Designing a minibinder against ferredoxin--NADP reductase B

The target is the FAD-binding FR-type domain of ferredoxin--NADP reductase B from Sorangium cellulosum.

Target sequence: AEPFEARLVAVRPLSPFVRELSFERADGKAFLFEAGQWVNLVLPLPGGEVKRAYSIASAPDGSPRFDLAVTRVEGGAGSEYLHRLEPGATLRAVGPHGLFTRD

Starting binder: MEGVVLERALRSKRFVERHRELIRYIMLLLGLKFVKAANSVYEAADREGLSEAEVERRLAEEHAKVVYVVTQVLLREDPRFRRLYEEAKRAE

The predicted pose of the binder on its target:
Amino acid sequence: AEPFEARLVAVRPLSPFVRELSFERADGKAFLFEAGQWVNLVLPLPGGEVKRAYSIASAPDGSPRFDLAVTRVEGGAGSEYLHRLEPGATLRAVGPHGLFTRD
Amino acid sequence: MEGVVLERALRSKRFVERHRELIRYIMLLLGLKFVKAANSVYEAADREGLSEAEVERRLAEEHAKVVYVVTQVLLREDPRFRRLYEEAKRAE
């Protein structure tokens, strides 16, 4: 899968420790995925870029949008970064990925 | 061995359509388990400075382990999965 820019368009608390981050492909193309797939996000942390996998929490609908459910982990720099992220921010993403992807 | 049988069957459109709802459940479960394992690899990579090749190798190992463990649990615990698996064996 090729990298793409993902723009954060909305954030919704699901619980005290879990936030729904709604992203869209910045180029406006449809984001096509299947149940059980995930994306890798490239996170620009102070010590350098890191990669983290997040299961896609929304149903595919043919739009550029996809939602992630991110659990905040104490001491987890990636999850803490994502929990501070504001709508309008963009991140590099790679996906969708799946264990038994179709050709 | 069990993972290979299932993987081949999932390439068949007819098999997938026949078992669509159960396969959807299996794919969701596998995906969730693998994401957790993958992040453990990425975190280790950050701590230890692992090369891209080492990360890829560890991800492949985790892939195989997740498929194996989930398959074994499902074969033991879920009659619907046992029927699906036996059908997959006959198809290949």

Nothing here is measured: both the structures and the binding outcomes are predictions.

1. The binder replacements I23→A/F34→L/A60→I leave predicted binding about the same. On helix 2, leucine 34 rests against target W38 and L99 as phenylalanine did, while positions 23 and 60 make little or no contact. Target F100 gains binder R11 but loses E7, M27 and L30. The starting design is kept.

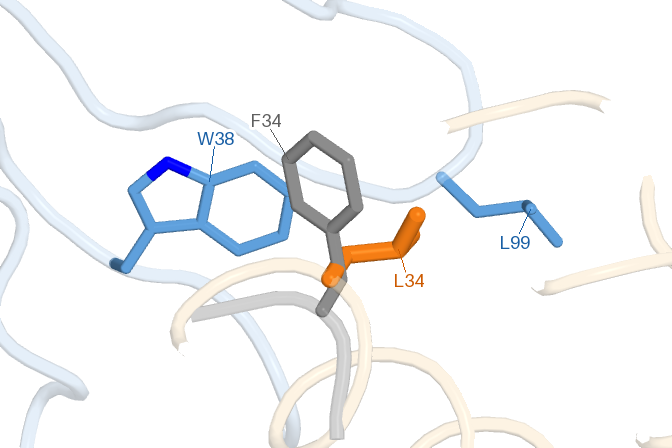
F34→L beside target W38 and L99, with the old side chain gray, the new one orange and target residues blue. Dashes in these pictures mark polar contacts in a single prediction; the discussion ignores those that don't recur across predictions.

2. With L28→R/F34→L/V35→A, predicted binding is weaker. Arginine 28 gives up leucine's nonpolar contact with target A35 and only grazes G36. Binder A35 still meets target W38 and A53, but binder L30 and L34 both lose target L99. Thinner hydrophobic packing may be responsible, though no single replacement can be blamed.

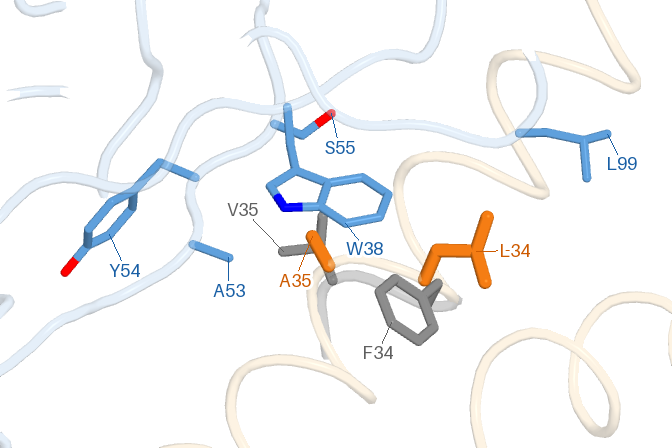
V35→A and F34→L with target W38, A53, Y54, S55 and L99.

3. D46→E alone weakens predicted binding. This helix 2 residue keeps its salt bridge to target R52 but stops packing against V50, and the binder shifts. Since the charge is unchanged, glutamate's extra length probably fits less well in this setting.

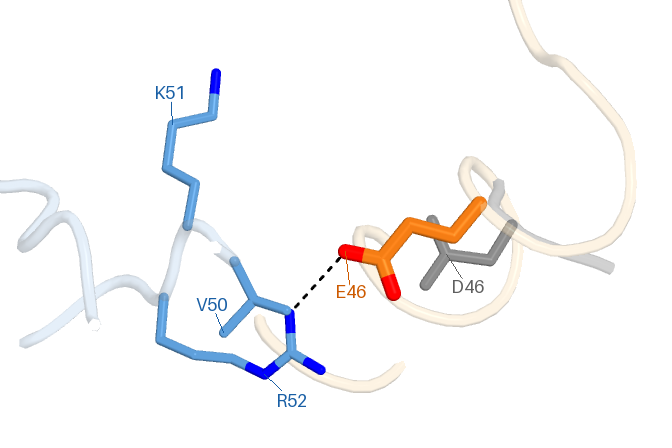
D46→E near target V50, K51 and R52, with the old binder laid onto the new pose.

4. S12→A/F34→L/D46→E makes predicted binding much weaker. Positions 34 and 46 keep their partners, and position 12 has no steady one. Elsewhere, binder E7 and L10 leave target F100, and binder H63 loses its hydrogen bond to the target L99 backbone. These indirect losses may explain the decline.

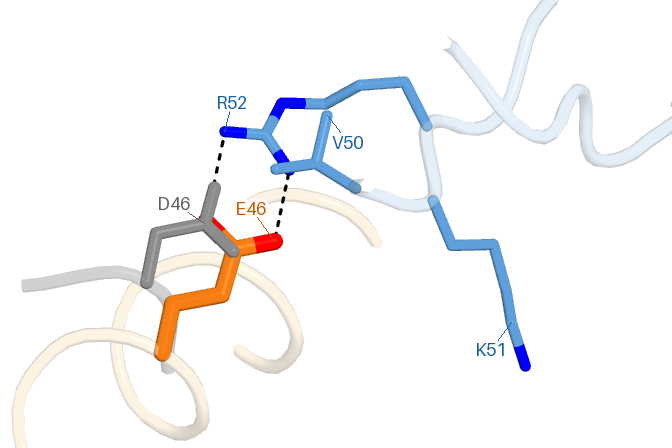
D46→E beside target V50, K51 and R52.

5. After M27→W/L30→W, predicted binding is far weaker. Both original helix 2 residues lie against target F100, and L30 also meets target L99. The variant cannot be placed reliably, suggesting that two bulky indole rings crowd this patch despite being hydrophobic.

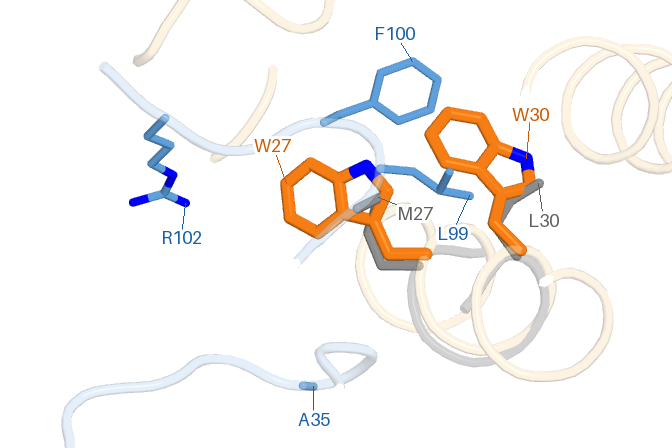
M27→W/L30→W laid onto the earlier pose, with target A35, L99, F100 and R102.

6. I23→A/K36→E/V70→N gives stronger predicted binding and becomes the best design so far. None of these positions contacts the target steadily, before or after. Binder R11 now meets target F100 and hydrogen-bonds to the target L99 backbone in place of binder H63, while binder L30 leaves L99. The benefit seems indirect, and the contacts do not reveal which replacement supplies it.

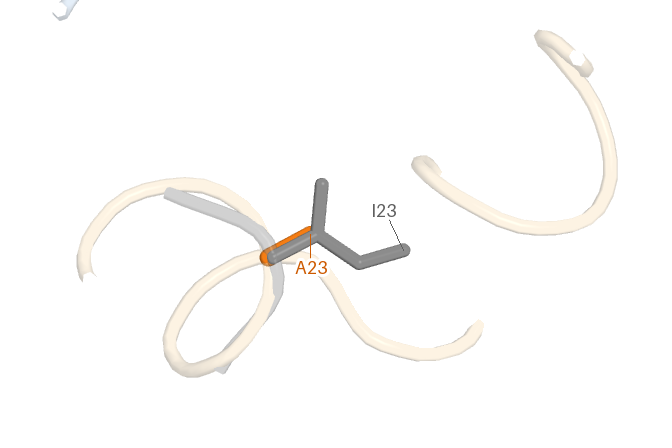
I23→A, with no target residue near enough to draw.

7. Adding K13→A/G31→Y to that design makes predicted binding much weaker. Position 13 loses only a faint contact with target R102. Glycine 31 sits near target G36, S55 and L99; tyrosine there presses against G36 and F100, the binder moves, and its R24 leaves target A35. Glycine may be what lets helix 2 approach closely.

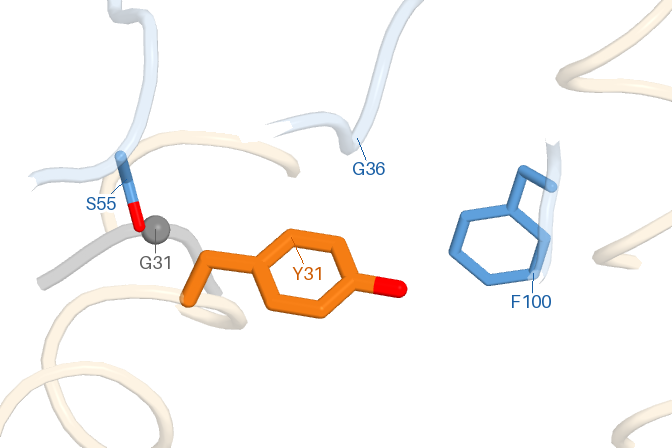
G31→Y with target G36, S55 and F100, the old binder laid onto the new pose.

8. R24→K/Y42→F also yields far weaker predicted binding. Lysine 24 only brushes target A35, where arginine packed, and phenylalanine 42 keeps target K51 but loses R52. Positive charge and an aromatic ring are both preserved, so arginine's guanidinium group, tyrosine's hydroxyl, or both may matter.

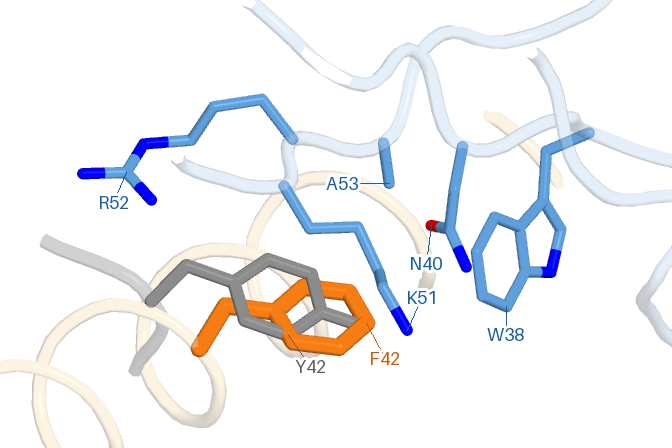
Y42→F among target W38, N40, K51, R52 and A53.

9. With M27→L/F34→L/D46→H, predicted binding weakens. Branched leucine 27 misses target F100, which flexible methionine reached, while position 34 keeps its partners. Histidine 46 retains target V50 but, lacking a negative charge, forms no salt bridge with R52. Either loss could contribute.

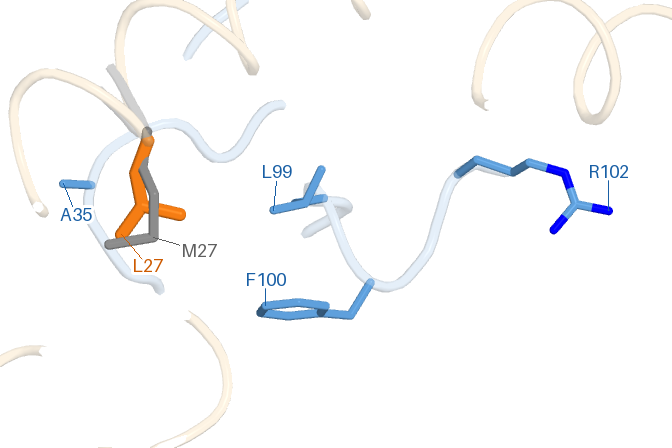
M27→L near target A35, L99, F100 and R102.

10. F34→L by itself leaves predicted binding essentially unchanged and is not carried forward. Leucine again covers target W38 and L99, so an aromatic ring seems unnecessary. Nearby, binder L30 gains target L99, while binder M27 and L30 lose target F100.

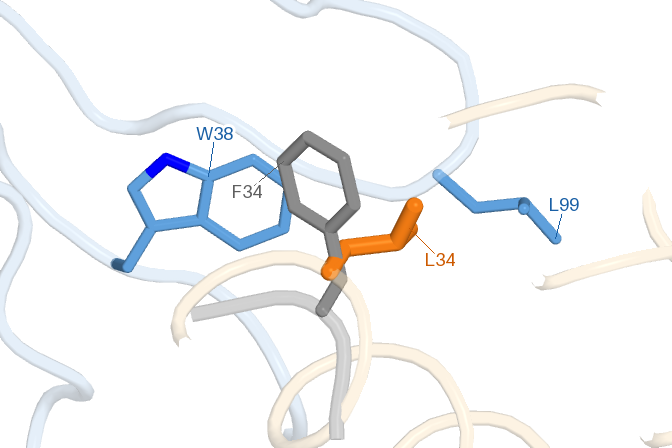
F34→L against target W38 and L99.

11. K13→Q/V67→A sharply weakens predicted binding. Position 13 loses its slight contact with target R102, and on helix 3, alanine 67 no longer reaches target F100 as valine did. The binder shifts, and its M27 also leaves F100. Uncovering that ring is a plausible cause, which a new salt bridge from binder R24 to target E20 does not offset.

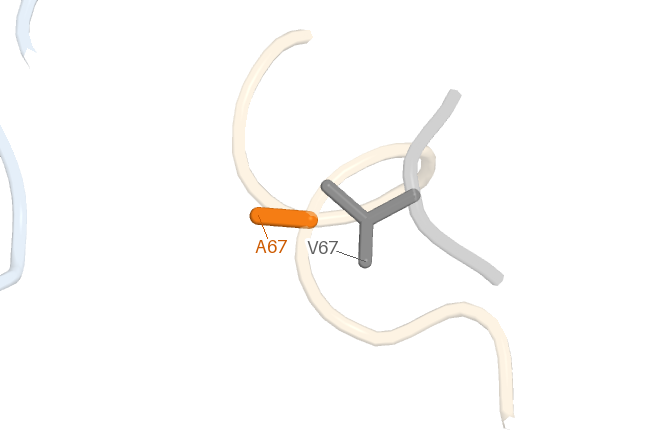
V67→A with the old binder laid onto the new pose and no target residue close enough to draw.

12. For L28→S/Y42→D, predicted binding is much weaker. Leucine 28 only skimmed target G36, whereas tyrosine 42 lay along target K51 and R52. The variant has no dependable placement. Aspartate might seem suited to those basic residues, but it cannot supply a ring's broad packing surface; the serine may also contribute.

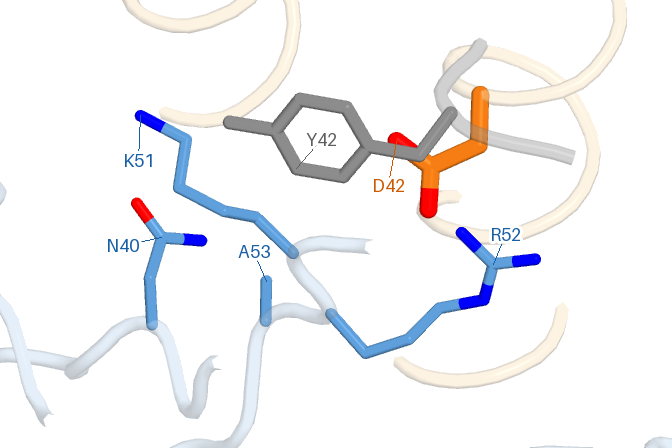
Y42→D with target N40, K51, R52 and A53.

13. F34→W/N39→V greatly weakens predicted binding, again leaving the binder's position uncertain. Asparagine 39 hydrogen-bonds to the backbone of target A53, in a strand, which valine's side chain cannot do. Tryptophan 34 may also be too large for the space beside target W38 and L99. This step does not separate the two effects.

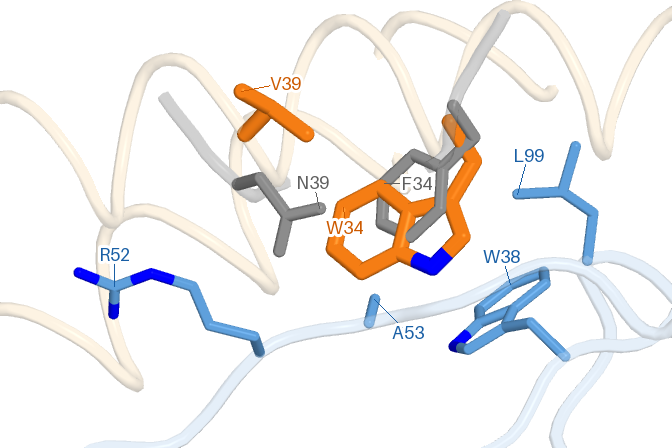
F34→W/N39→V laid onto the earlier pose, with target W38, R52, A53 and L99.

14. E43→I makes little difference to predicted binding and is not kept. Either side chain only grazes target R52, so this helix 2 position appears peripheral in the current pose.

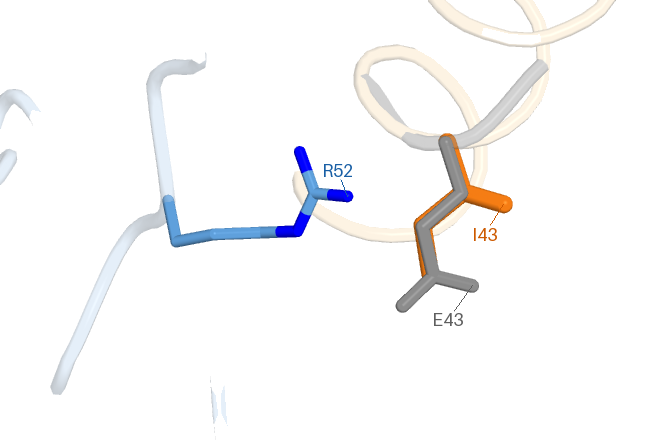
E43→I beside target R52.

15. V35→M makes predicted binding far weaker. Valine fits against target W38, A53 and S55; methionine gains Y54 but loses W38, and binder M27 leaves target F100. The longer side chain probably disturbs how helix 2 sits on the strands.

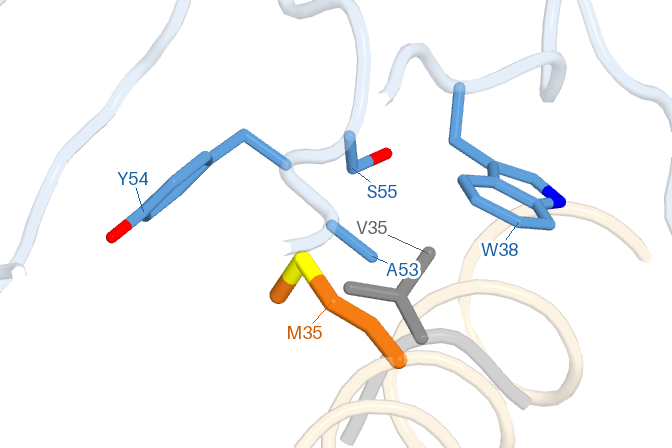
V35→M with target W38, A53, Y54 and S55.

16. With K13→L/D46→E, predicted binding is stronger, giving a new best design so far. Leucine 13 only brushes target L99, and glutamate 46 keeps both target V50 and the R52 salt bridge. The binder shifts: its E7 and L10 leave target F100, its A23 settles against target L99 and F100, and its R24 forms a salt bridge with target E34. Because D46→E alone was unfavorable in step 3, its effect likely depends on the surrounding sequence and pose.

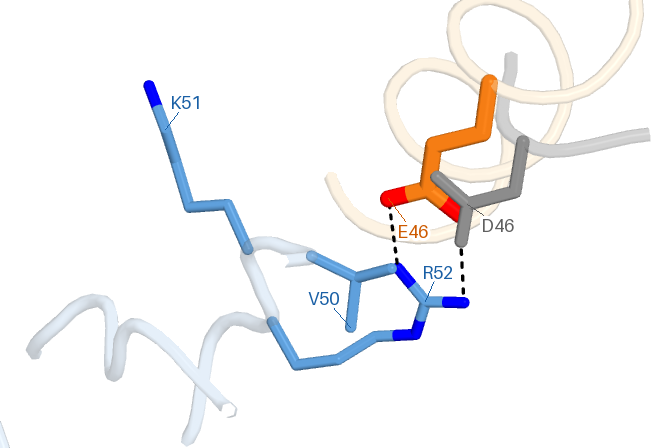
D46→E next to target V50, K51 and R52.

17. F34→L on this design strengthens predicted binding and is kept. Leucine retains target W38 and L99, and binder V35 loses target Y54, so the contacts do not explain the gain. The same replacement was neutral in step 10; perhaps the smaller side chain suits the shifted pose.

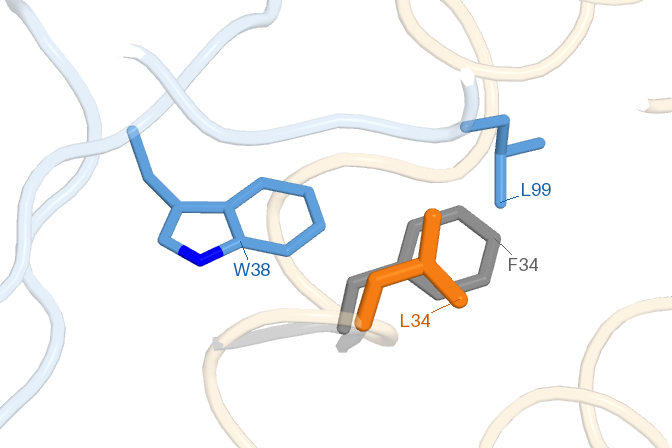
F34→L alongside target W38 and L99.

The best design overall comes from step 17. It carries K13→L/I23→A/F34→L/K36→E/D46→E/V70→N, has a confidently modelled interface, and is predicted to bind far more strongly than the start.

Final binder: MEGVVLERALRSLRFVERHRELARYIMLLLGLKLVEAANSVYEAAEREGLSEAEVERRLAEEHAKVVYVNTQVLLREDPRFRRLYEEAKRAE

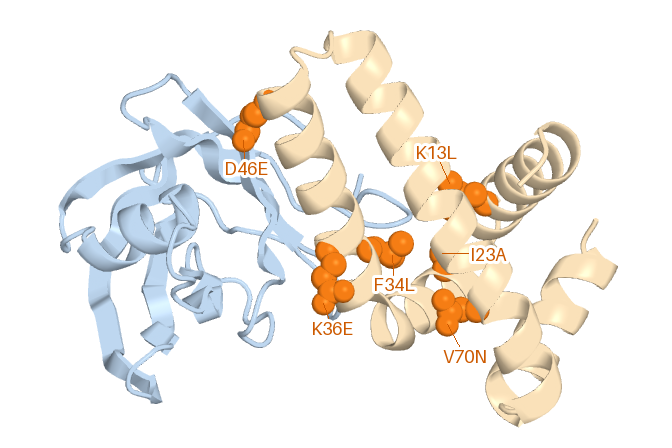
The final complex, with the target pale blue, the binder pale orange and side chains that differ from the start as orange spheres.

The predictions favor a binder whose helix 2 spans both the target's hydrophobic L99–F100 loop and its strands. At the loop, they favor small or moderate nonpolar side chains, such as binder A23, I26 and flexible M27, with glycine retained at 31. Against target W38, they favor leucine at binder position 34 and compact valine at 35.

Along the strands, the favored binder keeps N39 to hydrogen-bond with the target A53 backbone, and Y42 to lie against target K51 and hydrogen-bond with N40. Acidic residues at binder positions 43 and 46 pair with target R52, although the charge at 43 was dispensable in an earlier pose. At the other end, binder R24 pairs with target E34.

The predictions disfavor methionine at binder position 35. Less certainly, because these replacements came in groups, they disfavor large rings at 27, 30 and 31, tryptophan at 34, a smaller residue at 67, and the loss of R24, N39, Y42 or the negative charge at 46. Modest replacements at 34 and 46 are worth revisiting whenever the modelled pose changes.